Interviewer: What is the target?

Designer: A DUF2796 domain-containing protein from Gammaproteobacteria, possibly just one domain of it.

Interviewer: The target sequence is: MTSKIVNTKTILSGLFLASSLFAAATSAQEHHHEEHGSHTHGQATLTFVLEGNEAELAFATPTANLVGFEHQAKDDTQRQLVQKMIADFTAATWFSFDAQAHCTVTGTDISSDLTAERTTKPQHADLNANYTLVCQNPARLQSLTLDLATIAAGVEKVTVQWILNGEQGAADWVQGNEGVQFK

The starting minibinder is: MEDTEREIRIYRRELENIDDRIERLGDSNPRRVAALRRLRILVLALLEEAIAEYIRRNGPEAFYRVFLQ

Backbone model:
């Protein structure tokens, strides 16, 4: 069991590698994502932070879960799938919060290895979707609703982690569930 | 690829995205930069957890080979 908090002991000299202390001591959550000669099956991550009225939501998953491949598009059909993926996530309609919190998306930043003009091709690619929000009544935030059945049917599980004005939590969301509860 | 190897890649990419966004904002929106810095702290903790789990499963030499070379 000691190996579960393995330190890579001696990574370094500087001791305020306090990060290593935190990593060894604070791990209470486990998340599993897998890719081994094949695509990661259905896994995605979501992180959400609220401080005051400002929030950031970050979502990431392998593009295989979205368009069915992780290589550069080889024909017009695959290029259209990639363009649709980007458009779907840019629309920012796949998540929502309690209506009384009055959250508004004020910025989007969607990126993917599949949209870069790349000449070296790794054997995999991700989609990263980042959103900036303002919530007028953040005290009314109690839950996050996810609607991924249409734009991301290949995502089977999302590991969700959050910090809401200092209160940290985590939950897994499974495709078909409505969302996660913060409280 | 193992779950933890994929997590490490995802979180490293997310840290880069956060750092790029902070740089683009500069001093123009301090509250938004503060929210991004808190997100960065969360993502960094997740990365450190994933690295520790990877090393637990595969040993430190595998980590050096895959991620530091």

What is the site like?

Designer: It is mainly a face of strands, mixing threonines, hydrophobic residues and acids, which the binder meets with two helices. Structures and outcomes here are computed, not measured: each effect reflects how a model rates the predicted interface.

Interviewer: The first candidate changes the binder's arginine 21 to tryptophan and alanine 52 to isoleucine.

Designer: Predicted binding is reduced. Arg21, in helix 1, forms a salt bridge with the target's Glu56 and a hydrogen bond to Thr132, while Ala52, in helix 2, has no steady contact. Losing the charge may matter, but the candidate has no reliable pose to inspect.

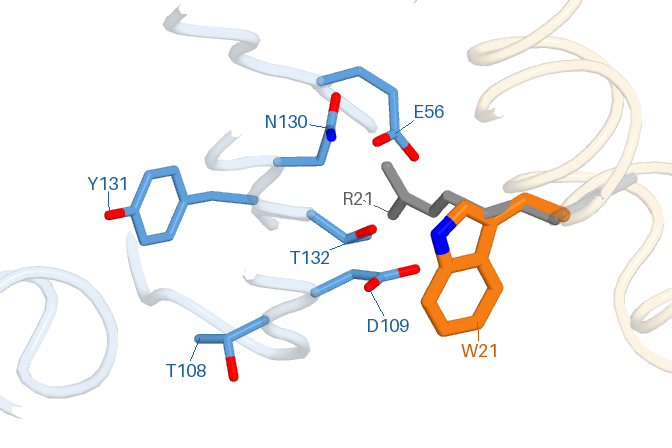
Arginine 21 to tryptophan near Glu56 and Thr132, with the old side chain gray, the new orange and target residues blue. Dashes in these pictures mark polar contacts in a single prediction; the text follows the consensus of the predictions, so the two can differ.

Interviewer: What about glutamate 7 to glutamine with isoleucine 10 to arginine?

Designer: The pair is predicted to be harmful. In helix 1, Glu7 grazes the target's His33, and Ile10 grazes Thr45, Ala60 and Asp126. The model cannot place the candidate confidently, and such faint contacts explain little.

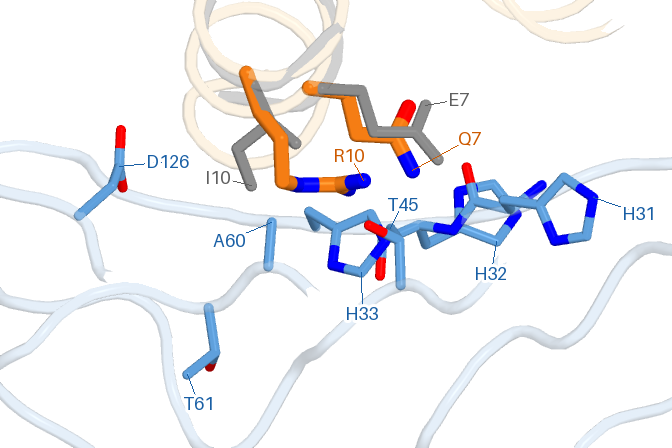
Glutamate 7 to glutamine and isoleucine 10 to arginine, with the target's His33, Thr45 and Asp126.

Interviewer: And arginine 24 to glutamate with alanine 34 to serine?

Designer: Predicted binding is reduced, leaving the pose uncertain. Arg24 in helix 1 pairs with the target's Asp109, which glutamate would probably repel. Ala34 in helix 2 only brushes Glu51, though it may contribute.

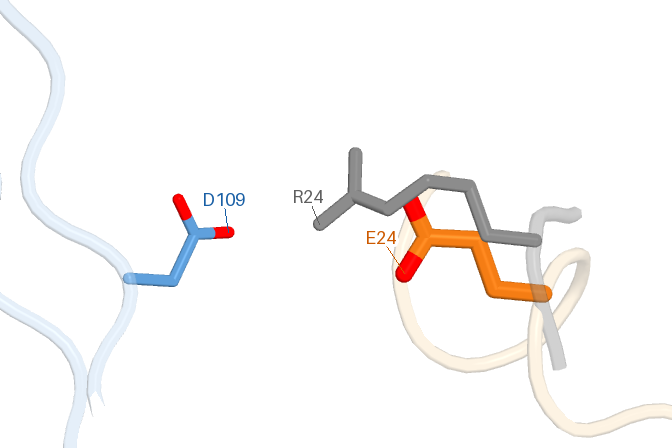
Arginine 24 to glutamate beside the target's Asp109.

Interviewer: Next is arginine 21 to histidine with alanine 35 to tryptophan.

Designer: These are predicted to be harmful, with no dependable pose. Histidine, shorter and mostly neutral, is a poor substitute in the Glu56 salt bridge. Tryptophan could also crowd helix 2, where Ala35 skims the target's Val49 and nearby glutamates.

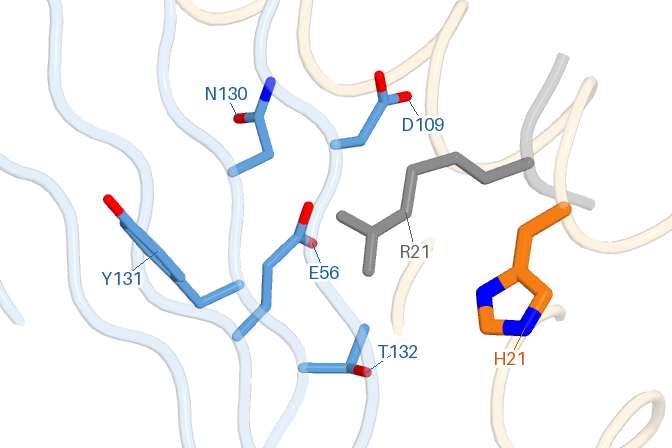
Arginine 21 to histidine near the target's Glu56 and Thr132.

Interviewer: How about glutamate 14 to aspartate with glutamate 49 to isoleucine?

Designer: Predicted binding is reduced. Glu14 in helix 1 lightly touches the target's Ala58 and Asn128, and Glu49 in helix 2 brushes Gln29. Without a trustworthy new pose, the cause is unclear.

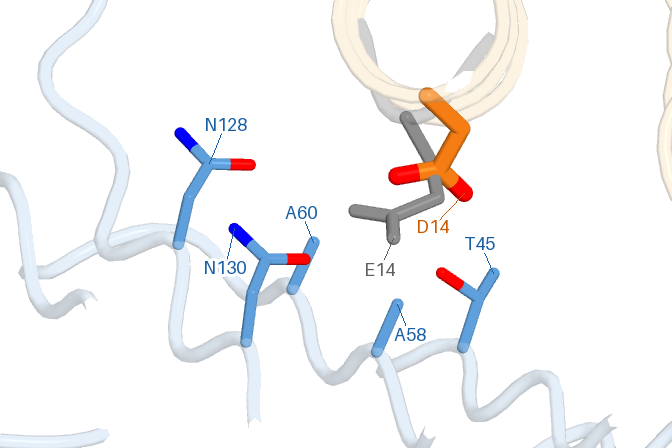
Glutamate 14 to aspartate near the target's Ala58 and Asn128.

Interviewer: What does arginine 9 to tyrosine do?

Designer: Predicted binding is improved, making this the parent. Arg9 in helix 1 rests against the target's His124, whereas tyrosine hardly reaches it. The benefit may come from a shifted pose, in which Arg6 meets His124, Glu14 hydrogen-bonds to Asn130 and Arg38 contacts Val49.

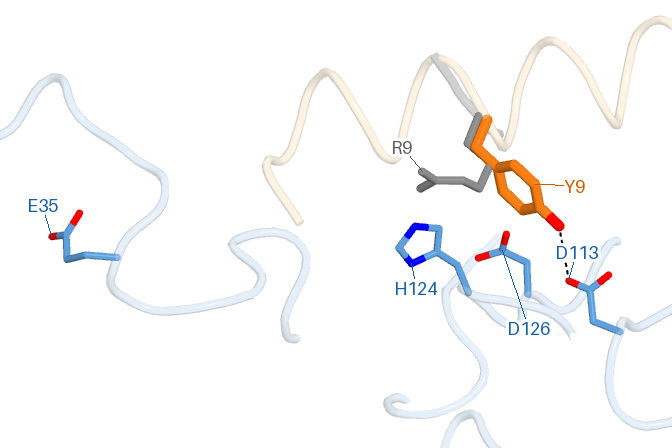
Arginine 9 to tyrosine near the target's His124 and Asp126.

Interviewer: And leucine 39 to tyrosine?

Designer: It is predicted to be very harmful. Leu39 in helix 2 nestles against the target's Thr47, Val49 and Glu56. No convincing pose remains, suggesting that the larger, hydroxyl-bearing ring does not fit.

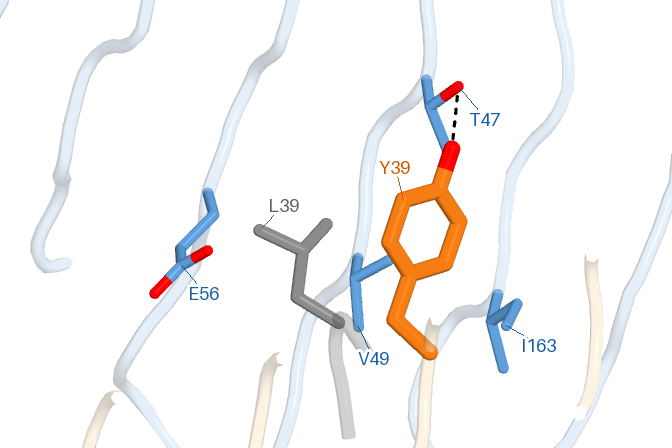
Leucine 39 to tyrosine among the target's Thr47, Val49 and Glu56.

Interviewer: Now aspartate 3 to glutamate with tyrosine 11 to leucine.

Designer: Together they are predicted to be helpful, and both carry forward. In helix 1, Glu3 gives up aspartate's hydrogen bond to the target's Thr40 backbone but lies along Ser38, His39 and Thr40. Leu11 loses most of tyrosine's contact with Thr45. As the pose shifts, Ile10 reaches Pro62 and Glu14 bonds to Asn128. Neither mutation can take sole credit.

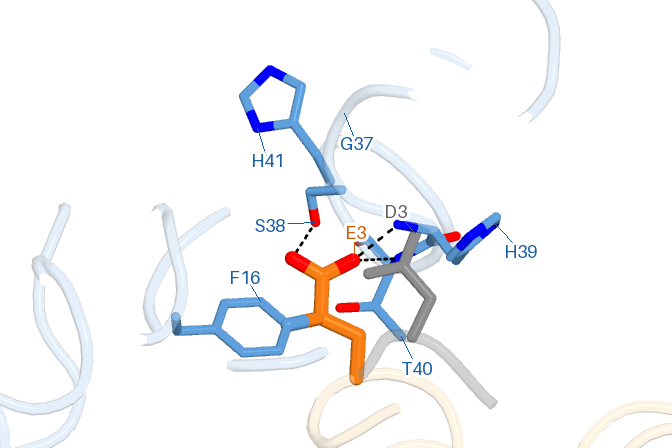
Aspartate 3 to glutamate beside the target's Ser38, His39 and Thr40.

Interviewer: What about isoleucine 10 to leucine with glutamate 48 to glutamine?

Designer: Predicted binding is sharply reduced. Residue 10 leaves the target's Pro62 and Asp126 for Thr40, Gln43 and Thr45, and Glu14 loses both asparagine hydrogen bonds. Residue 48, in helix 2, has no steady contact either way, so isoleucine's branching may help seat helix 1.

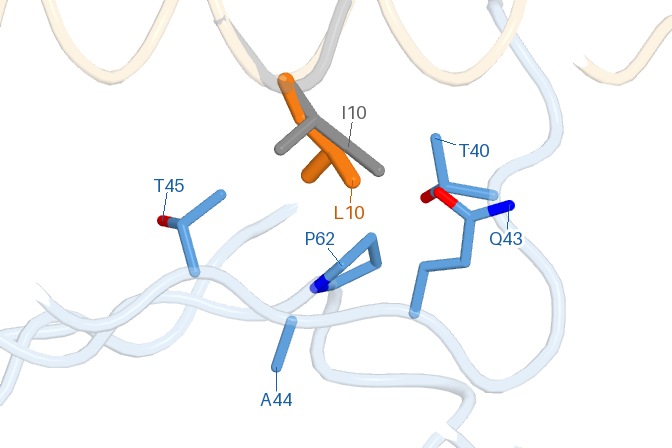
Isoleucine 10 to leucine near the target's Thr40, Gln43 and Thr45.

Interviewer: And leucine 36 to tyrosine with leucine 44 to aspartate?

Designer: This pair in helix 2 is predicted to be harmful. Tyr36 keeps leucine's contact with the target's Glu56 and adds a hydrogen bond, in a different pose. Residue 44 has no lasting contact before or after, but aspartate could destabilize the helix.

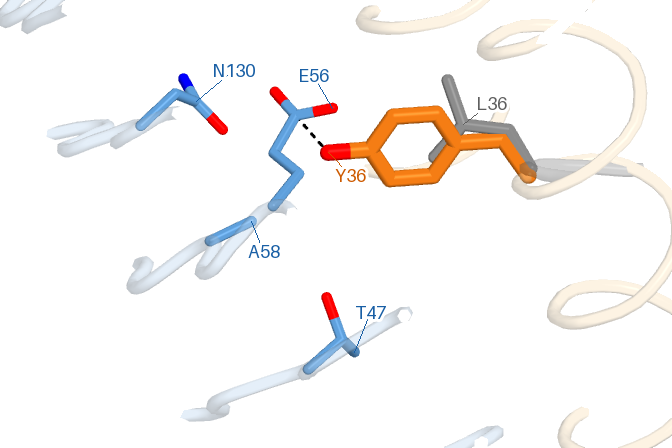
Leucine 36 to tyrosine beside the target's Glu56.

Interviewer: What about glutamate 14 to glutamine?

Designer: Predicted binding is greatly reduced. Glu14 touches the target's Ala58 and hydrogen-bonds to Asn128 and Asn130, while the neutral amide only skims Thr45 and Thr47. Arg13 also loses its salt bridge with Asp113. This parent seems to rely on glutamate to position helix 1.

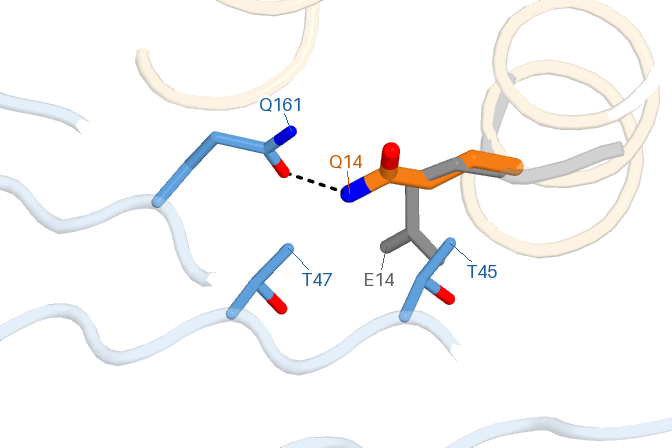
Glutamate 14 to glutamine near the target's Thr45 and Thr47.

Interviewer: Next, asparagine 29 to lysine with leucine 46 to threonine.

Designer: They are predicted to be harmful. In the binder's loop, Lys29 turns a hydrogen bond with the target's Glu54 into a salt bridge. In helix 2, Thr46 trades leucine's packing against Thr45 and Gln161 for a hydrogen bond to Gln161. The lost packing, or the shift that separates Glu14 from Asn128, may outweigh these gains.

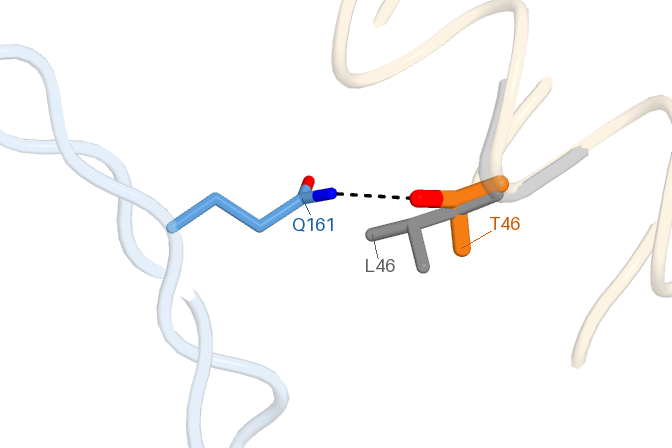
Leucine 46 to threonine beside the target's Gln161.

Interviewer: And glutamate 14 to asparagine with arginine 31 to histidine?

Designer: Predicted binding is strongly reduced. The shorter Asn14 merely grazes the target's Asn128 and Asn130. In helix 2, Arg31 spans Glu51, Gly52 and Glu54 and hydrogen-bonds to Asn53, but histidine keeps only Glu54. Either loss could be responsible.

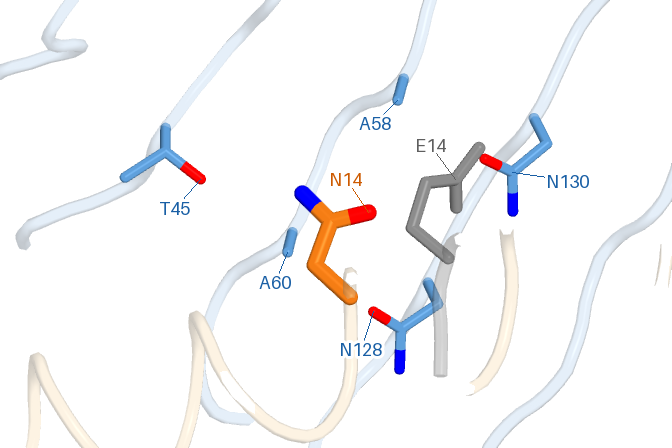
Glutamate 14 to asparagine near the target's Asn128 and Asn130.

Interviewer: How about glutamate 7 to aspartate with arginine 31 to lysine?

Designer: The combination is predicted to be very harmful. The binder sits differently, with the previously free residue 7 forming a salt bridge to the target's Lys157. Lys31 keeps none of arginine's contacts, hinting that charge alone is insufficient there.

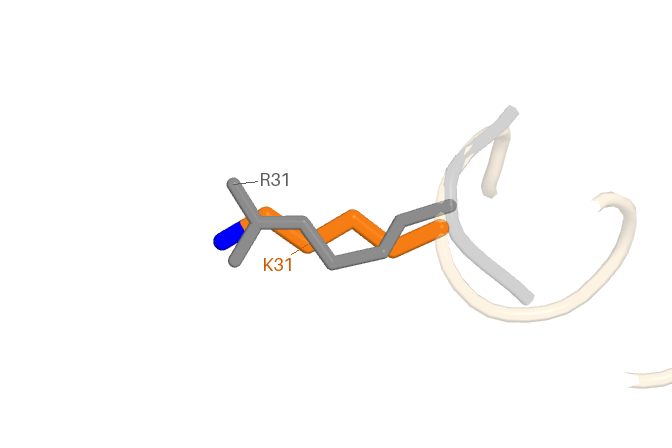
Arginine 31 to lysine, with no target residue close enough to be drawn.

Interviewer: What about leucine 11 to phenylalanine with glutamate 14 to glutamine?

Designer: Predicted binding is greatly improved, and this becomes the parent. Phe11 presses against the target's Thr45, which leucine only brushes, although Gln14 again loses the asparagine bonds. The shifted pose links Arg6 to Asp126, Asn17 to Asp109 and Arg32 to Glu54. Glutamine alone is predicted to be very harmful, so phenylalanine makes the difference, perhaps by reseating the helix. Whether it needs glutamine is untested.

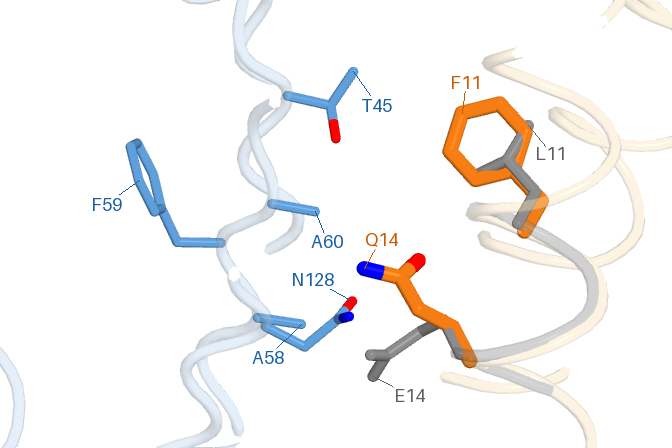
Leucine 11 to phenylalanine and glutamate 14 to glutamine, near the target's Thr45, Ala58 and Asn128.

Interviewer: And leucine 36 to tyrosine by itself?

Designer: It is predicted to be harmless, and the parent stays. Tyrosine adds contact with the target's Val49 and a hydrogen bond to Glu56, in a different pose. That casts suspicion on Asp44 in the earlier pair, though the parents differ.

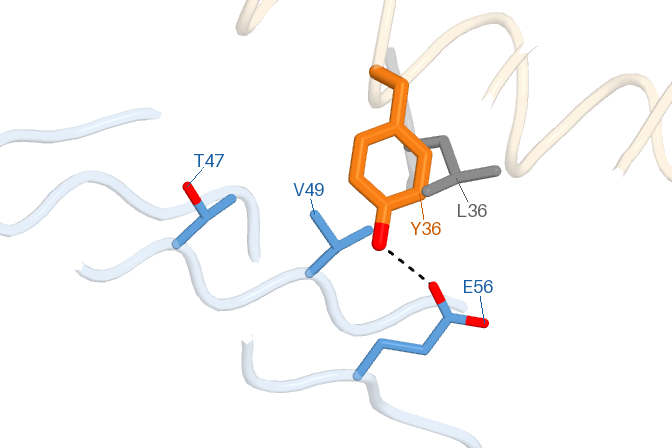
Leucine 36 to tyrosine near the target's Val49 and Glu56.

Interviewer: What about asparagine 29 to lysine with leucine 36 to tyrosine?

Designer: Predicted binding is unchanged, so neither is kept. The pose differs, with Lys29 reaching the target's Glu54 where this parent's asparagine has no steady contact, and Tyr36 again meeting Val49 and Glu56. Extra contacts need not bring a predicted gain.

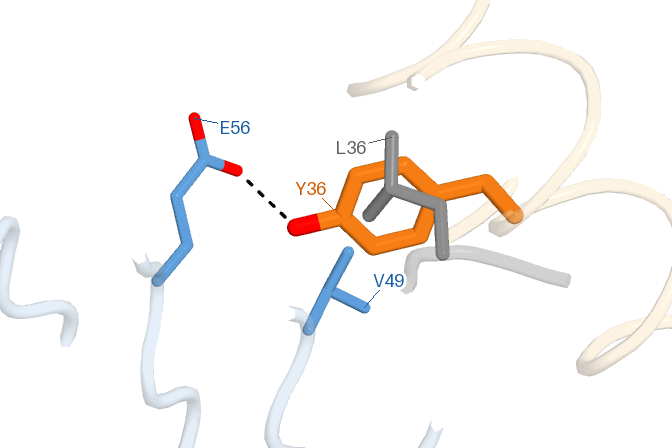
Leucine 36 to tyrosine with the target's Val49 and Glu56.

Interviewer: Which design is best overall?

Designer: The one carrying Glu3, Tyr9, Phe11 and Gln14, whose interface is confidently modelled and whose predicted binding is greatly improved over the start: MEETEREIYIFRRQLENIDDRIERLGDSNPRRVAALRRLRILVLALLEEAIAEYIRRNGPEAFYRVFLQ

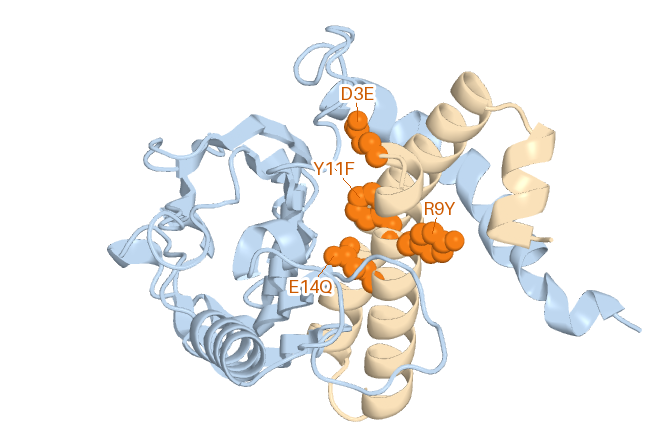
The final complex, with the target pale blue, the binder pale orange and side chains differing from the start as orange spheres.

Interviewer: So what does this target want from a binder?

Designer: The predictions favor arginines facing its acids: Arg6 at Glu70 and Asp126, Arg13 at Asp113 and Asp126, Arg21 and Arg32 at Glu56, Arg31 at Glu54, and Arg38 at Glu51. They also favor hydrophobic packing, with Leu39 on Val49, Leu42 and Leu46 around Gln161, and Ile10 by Asp126. Tyrosine suits position 9, and phenylalanine against Thr45 suits position 11, at least alongside Gln14.

They argue against tyrosine at 39, and against replacing Glu14 while residue 11 is leucine. More tentatively, since those mutations come in pairs, they discourage replacing the arginines at 21, 24 and 31, changing Ile10, or putting polar side chains at 44 and 46.